Shaping a minibinder against a Duganella isomerase

The target is 5-carboxymethyl-2-hydroxymuconate isomerase from Duganella, or possibly one domain of it: MPHLVIEVTRELLPQPGGAKSLLPVLGDIHSEFSHLGFARLEDMKSRVVVQDAALAGGDEEAQFIVATLTTTQDRPHTMQRAMADLIRSRLHQFIESQQLASSWQCCVFFRHVGTEGYIKSQSR

The starting binder has 93 residues: DDITFLIFRLKHKKTGKEVLIVIMADEDKKKVDVDMYDIDKGIELDLDDSFDYPDDPDEFYDKIADIFGDDYDIVGFQRSSDKGDAYISRVNN

Structure prediction before any mutation:
Amino acid sequence: MPHLVIEVTRELLPQPGGAKSLLPVLGDIHSEFSHLGFARLEDMKSRVVVQDAALAGGDEEAQFIVATLTTTQDRPHTMQRAMADLIRSRLHQFIESQQLASSWQCCVFFRHVGTEGYIKSQSR
Amino acid sequence: DDITFLIFRLKHKKTGKEVLIVIMADEDKKKVDVDMYDIDKGIELDLDDSFDYPDDPDEFYDKIADIFGDDYDIVGFQRSSDKGDAYISRVNN
């Protein structure tokens, strides 16, 4: 079940590659979550959405990346914070490696929806 | 944010049971919390430990090593904060 949505301002993404440059980072997050028992590898889904426009306060030049992890399994608060901070750390390391001159922020939300809030169907 | 997370996957030397240890070091509150979880069920086990954030980094490592060194082998480790890197370097060196 876990779904990870990455919303990112375009300037934080390297060229060439764009949003696809995050796929190795997402793959590492999936593997780490599976290794730590947070989720099965085959249940994790991640996607990247590039923002055409963004504003932080009054700053139209703001750069930020926002991750939202949605789960159905209820977990202790400290475990949820650790899961979110692992995502934050890997995204932070990725963007920091690009040595951008501008400042930026990395934010992570953890959302729990319960099993009644999630319906999946699969081809076949 | 001044919170450091250290995450260890441990395997009990005698039983082979695996647990997850999550350490949350909060510099602003000057507290370190240590929680243990059953890795398969994702439920908290009966370990509720905390200590004051030590001024000496060696004391922090010694407290963490006491959790790992007697009954468990470390079979996995992940850090979720840049501040955690300094502590991990001490463990590995």

The site combines two stretches of the target. One runs from helical E32, S34, H35 and L36 into loop residues G37 and F38. The other runs from a loop, Q73 to P76, into a helix where nonpolar M79, A82 and L86 lie among polar T78, R81, D85 and R90. The starting binder has no reliably modelled placement on the target. All structures here are computed, so every effect on binding is a prediction rather than a measurement.

Q: What does S to L at position 80 do to the starting binder?

A: It gives a large predicted gain. The binder now takes up a defined position, with L80, on its fifth strand, resting against target D85 and L86. Leucine offers a nonpolar surface that serine lacks, which probably helps anchor the strand on the target helix. The substitution is carried forward.

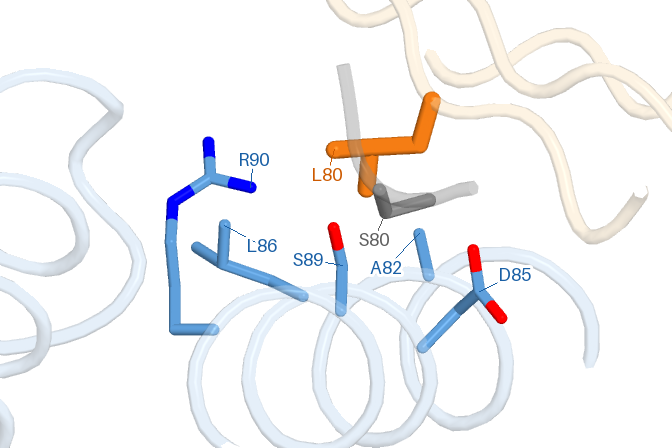
S to L at position 80 near target D85 and L86, with the old side chain gray, the new one orange and target residues blue. Throughout, dashed lines are the polar contacts of just the one model drawn; only those that persist from model to model count as bonds in the text.

Q: What about F to D at position 5?

A: This is a much poorer predicted binder, and F5 stays. On the binder's first strand, F5 lies across target R81, A82 and D85. Aspartate instead meets target T78 and forms a salt bridge with R81. The binder shifts, parting its I7 from target A82, its R9 from G37 and its M24 from R81. A charge pair apparently cannot replace the ring's broad coverage of the helix.

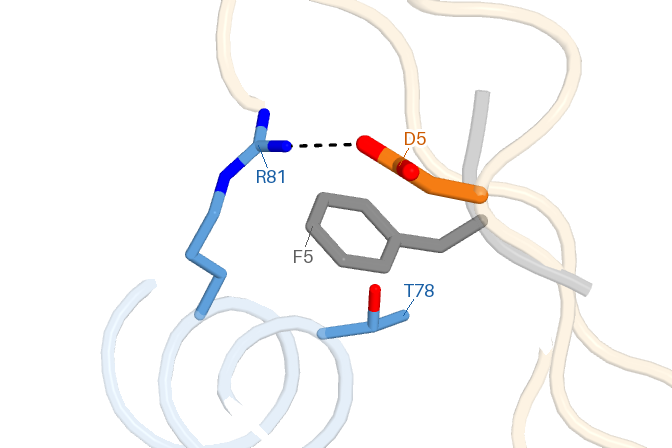
F to D at position 5 near target T78 and R81, with the old binder overlaid on the new pose.

Q: How do F to Y at position 5, E to D at position 44 and G to N at position 76 fare together?

A: They bring a large predicted loss and are dropped. Binder Y5 keeps the ring's contacts and adds a hydrogen bond to target R81. On the fourth strand, the shorter D44 only grazes target P76, where E44 sits snugly. On the fifth, N76 presses on target H35 and L36, which glycine hardly reaches, and binder I39 picks up target G37. These contacts do not explain so large a loss or single out a cause.

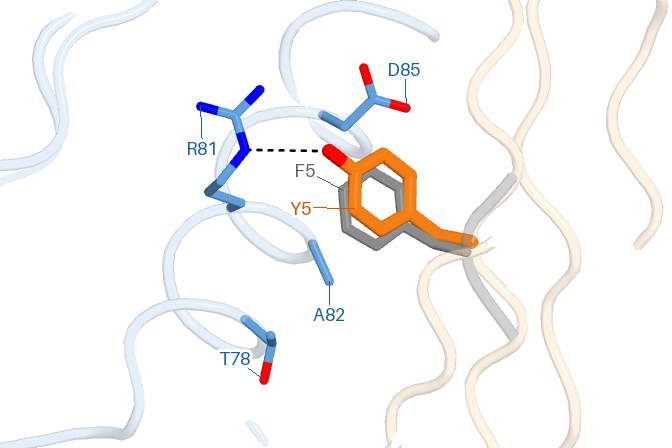
F to Y at position 5 beside target T78, R81, A82 and D85.

Q: What follows from F to A at position 5 with M to L at position 36?

A: The predicted loss is large, and neither is kept. The binder no longer has a dependable placement. Alanine removes the ring that covers target R81, A82 and D85, whereas binder M36, on the third strand, has no consistent target contact. The missing ring is the likelier cause, though this step cannot separate the two.

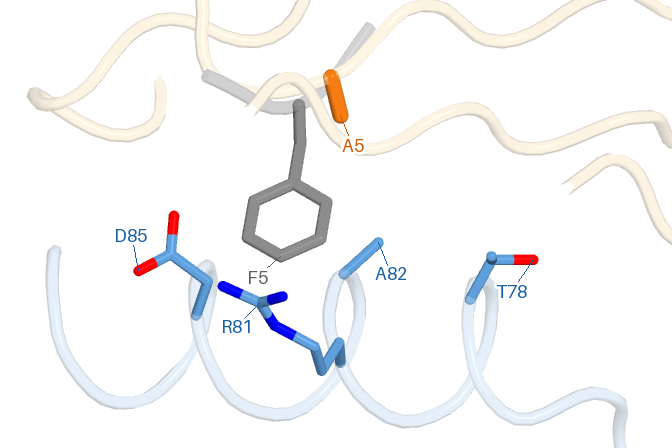
F to A at position 5, shown with target T78, R81, A82 and D85.

Q: What is the effect of Q to M at position 78?

A: The result is a better predicted binder and becomes the best design so far. Binder Q78, on the fifth strand, hydrogen-bonds to target E32 and leans on L36. Methionine gives up that bond but lies against E32, L36 and L86. Bridging the two target leucines with a flexible nonpolar chain seems to be worth more, even though binder D82 now sits near the like charge of target D85.

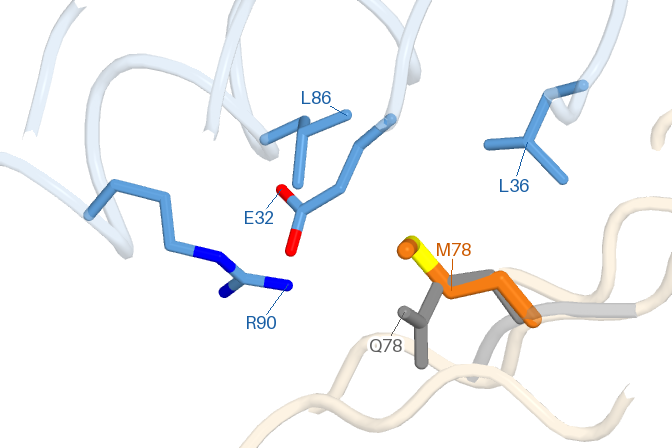
Q to M at position 78 among target E32, L36, L86 and R90.

Q: How does D to E at position 35 turn out?

A: It causes a large predicted loss, so D35 remains. From the binder's third strand, aspartate fits against target P76 and T78 and hydrogen-bonds to both the backbone and side chain of T78. Glutamate still bonds to T78 but loses the backbone bond and P76. Binder M24 also leaves target T78, and binder Y37 loses its bond to target Q73. With the charge unchanged, the extra length probably spoils a close fit at the start of the helix.

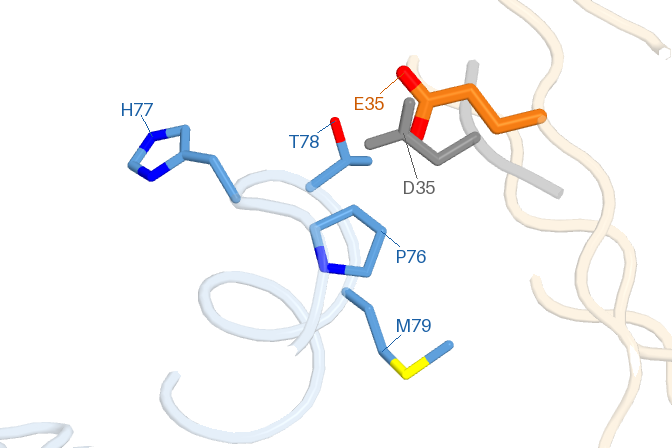
D to E at position 35 next to target P76, H77, T78 and M79.

Q: And D to Y at position 82?

A: This makes a poorer predicted binder and is set aside. Tyrosine in this binder loop removes the negative charge near target D85 and settles against D85 and R88. That looks favorable, so the contacts leave the loss unexplained.

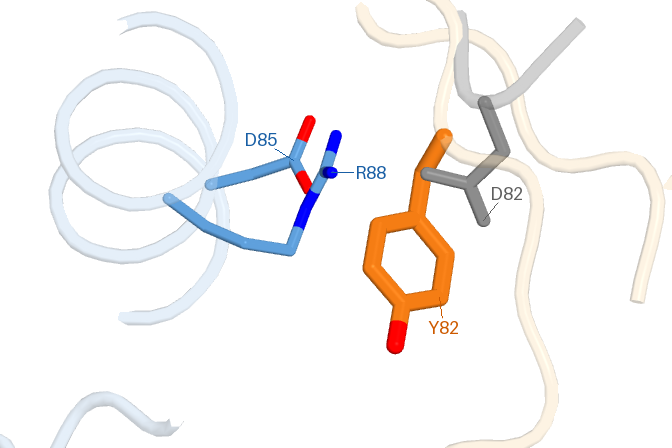
D to Y at position 82 with target D85 and R88.

Q: What happens with R to H at position 9, M to Y at position 24 and L to R at position 80?

A: A large predicted loss follows, and all three are discarded. No clear binding arrangement survives. In the best design so far, first-strand R9 hydrogen-bonds to the backbone of target S34 and H35, second-strand M24 contacts target T78 and R81, and L80 covers target D85 and L86. Histidine's shorter reach, tyrosine's bulk or arginine's charge beside a leucine could each be responsible.

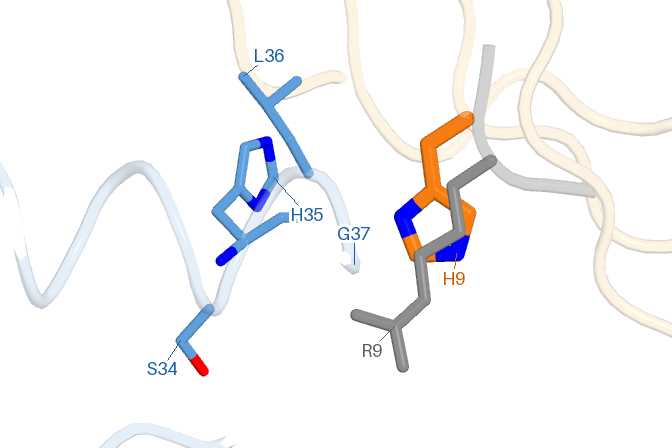
R to H at position 9 near target S34, H35, L36 and G37.

Q: What comes of Y to V at position 37, E to F at position 44 and D to K at position 82?

A: Predicted binding is about the same, and the set is not adopted. Binder Y37, on the third strand, bonds to target Q73 and lies along R75, P76 and M79, while valine keeps only P76. Neither F44 nor K82 holds a target contact, binder D35 loses its bond to the target backbone, and binder M78 leaves target E32. In possible compensation, binder I88 meets target L86 and the backbone of binder S89 bonds to target H35.

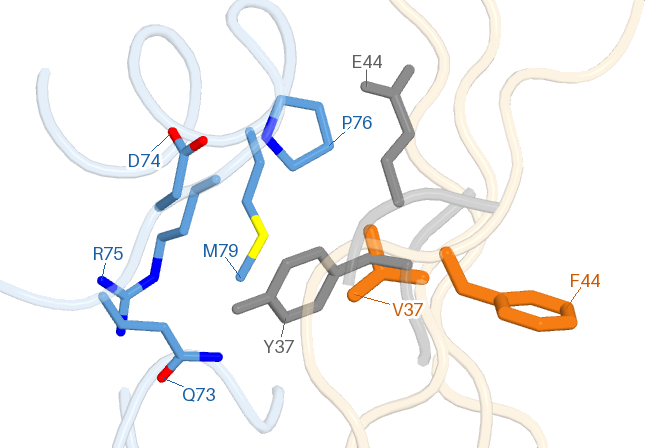
Y to V at position 37 and E to F at position 44 with target Q73, R75, P76 and M79.

Q: How about V to L at position 75 with R to Y at position 90?

A: The pair gives a predicted loss and is not kept. Binder V75, on the fifth strand, and R90, in a loop, both skim target H35. Tyrosine makes fuller contact with it, while leucine makes no lasting contact. Binder I88 gains target L36 and L86, but I7 loses target L36, M78 loses target E32 and D35 loses its bond to the target backbone. The trade may be unfavorable, but neither substitution is tested alone.

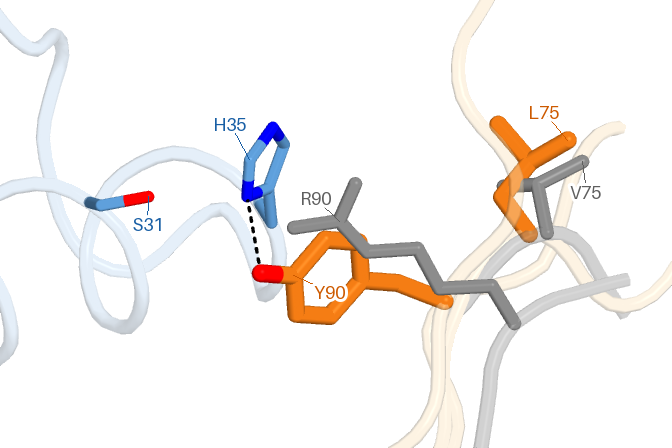
R to Y at position 90 and V to L at position 75 near target S31 and H35.

Q: What do R to L at position 9 and D to Y at position 35 do?

A: They make a much poorer predicted binder and are dropped. Its placement on the target becomes uncertain. Leucine's side chain cannot donate arginine's hydrogen bonds to the backbone of target S34 and H35, and tyrosine is far larger than the aspartate that fits at target T78. Either change could unseat the binder.

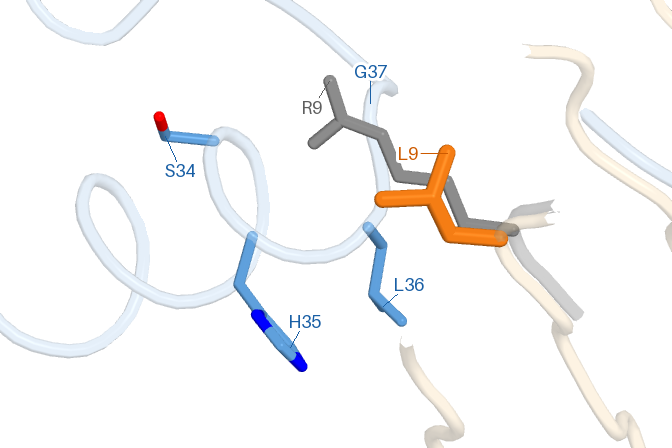
R to L at position 9 near target S34 to G37, with the variant overlaid on the earlier design's pose.

Q: What results from F to Y at position 5, D to T at position 82 and R to Y at position 90?

A: There is a predicted gain, and all three enter the best design so far. Binder Y5 still covers target R81, A82 and D85, and its hydrogen bond goes to D85, rather than to R81 as in the earlier combination. T82 removes a like charge near target D85, and Y90 rests on target H35. Binder I88 gains target L36 and L86, while I7 loses target L36 and A82 and D35 loses its bond to the target backbone. Credit cannot be divided, and since Y5 and Y90 also appear in losing sets, their value may depend on their company.

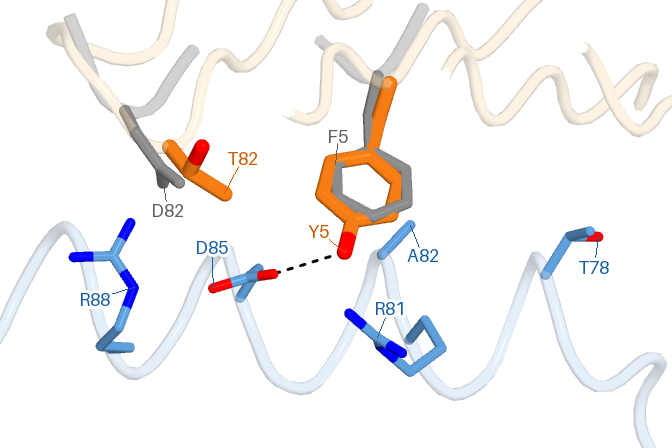
F to Y at position 5 and D to T at position 82 beside target R81, A82, D85 and R88.

Q: What does G to V at position 42 change?

A: It produces a large predicted loss, so glycine stays. Binder G42, on the fourth strand, only brushes target Q73 and D74, yet with valine the model finds no convincing placement. A branched side chain may crowd that target loop, or the binder's backbone may need a shape that glycine adopts more easily.

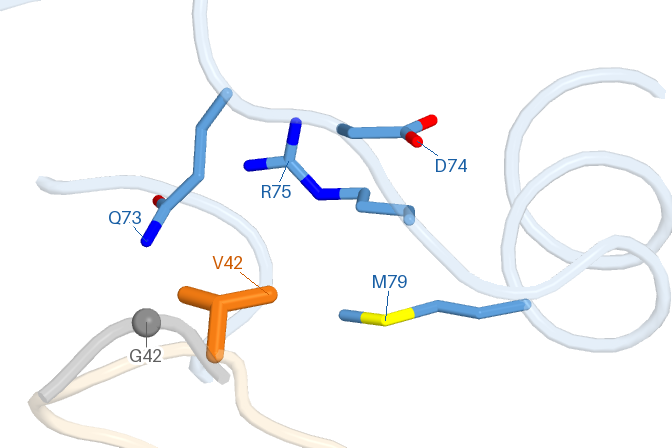
G to V at position 42 near target Q73, D74, R75 and M79.

Q: How does the design respond to Y to W at position 5, D to W at position 35 and L to R at position 80?

A: It becomes a far poorer predicted binder, and none is retained. There is no trustworthy arrangement from which to read new contacts. The tryptophans replace side chains that hydrogen-bond to target D85 and T78, and arginine puts a charge where leucine meets target L86. Any of these could do the damage.

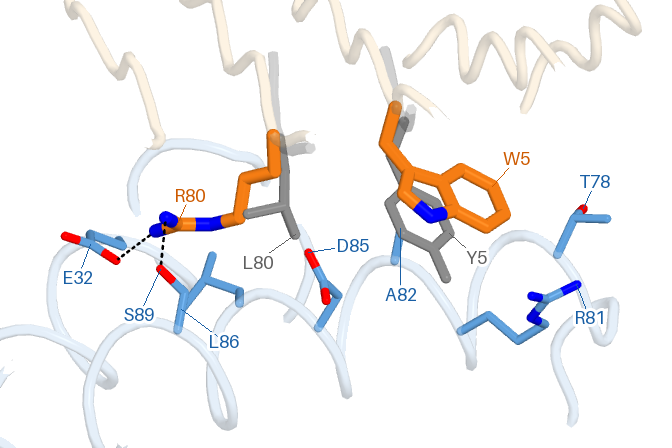
Y to W at position 5 and L to R at position 80 with target R81, A82, D85 and L86.

Q: What about A to S at position 86?

A: Predicted binding is essentially unchanged, and the best design so far stands. Alanine in this binder loop lightly touches target L86, S89 and R90, and serine forms a hydrogen bond to that arginine. Such a bond may earn little because water can satisfy the same groups.

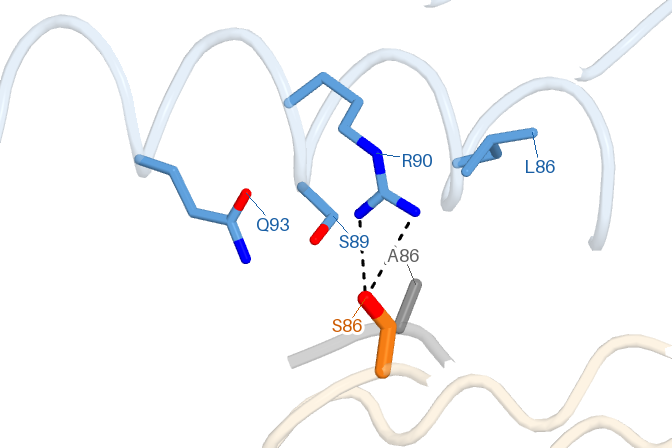
A to S at position 86 beside target L86, S89, R90 and Q93.

Q: What is the outcome of R to Q at position 9, M to N at position 24 and M to I at position 78?

A: The predicted loss is large, and the set is discarded. The binder lacks a well-defined placement. Glutamine has less reach than arginine toward target S34 and H35, asparagine offers less nonpolar surface to target T78 and R81, and branched isoleucine may not span target L36 and L86. Their separate effects are unknown.

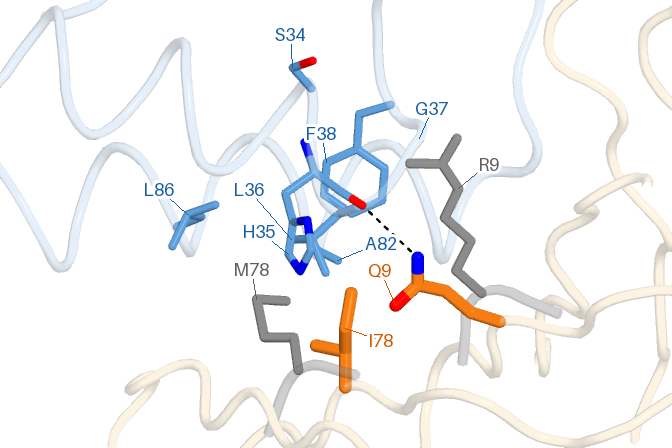
R to Q at position 9 and M to I at position 78 with target S34, H35, L36 and L86.

Q: What do L to I at position 20 and A to S at position 86 give together?

A: They give a better predicted binder, and both are kept. On the binder's second strand, L20 contacts target F38 and M79, and isoleucine adds G37. Binder S86 has no persistent contact this time. Binder I7 regains target L36 and A82, and D35 regains its bond to the backbone of target T78, while I88 leaves target E32, L36 and L86. Since serine alone changes little, isoleucine probably drives the gain, though the two may cooperate.

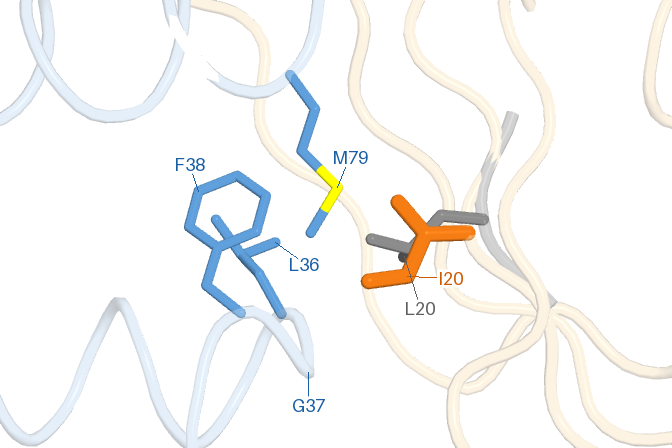
L to I at position 20 among target L36, G37, F38 and M79.

That step yields the best design overall, a far better predicted binder than the start, with a confidently modelled interface: DDITYLIFRLKHKKTGKEVIIVIMADEDKKKVDVDMYDIDKGIELDLDDSFDYPDDPDEFYDKIADIFGDDYDIVGFMRLSTKGDSYISYVNN

It carries the new residues Y5, I20, M78, L80, T82, S86 and Y90.

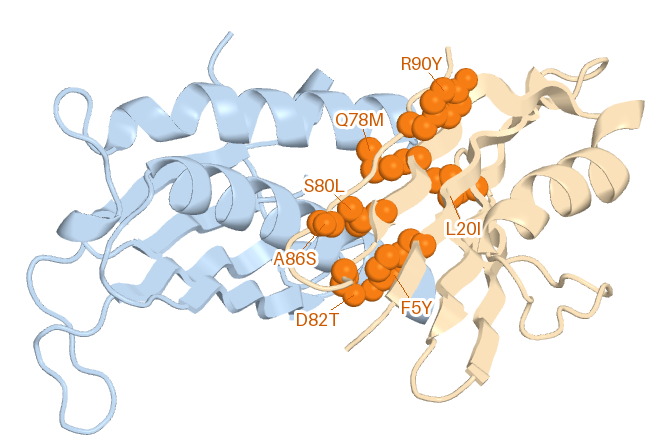
The whole final complex, with the target pale blue, the binder pale orange and side chains that differ from the start as orange spheres.

For this target, the predictions favor a binder sheet that lays nonpolar side chains across both stretches of the site. The clearest cases are leucine at binder position 80, against target D85 and L86, and methionine at 78, between target L36 and L86. Isoleucine at 20 appears to suit target G37, F38 and M79, with binder I7, V22 and M24 filling out the face. Position 5 favors a phenylalanine or tyrosine ring over target R81, A82 and D85.

Around that core, the predictions favor polar groups that reach the target's backbone: aspartate at binder position 35 for target T78 and, on evidence from combined substitutions only, arginine at 9 for target S34 and H35. They argue against aspartate at 5, glutamate at 35, valine in place of glycine at 42 and tyrosine at 82. Less directly, they also disfavor alanine at 5, aromatic residues at 35 and arginine at 80.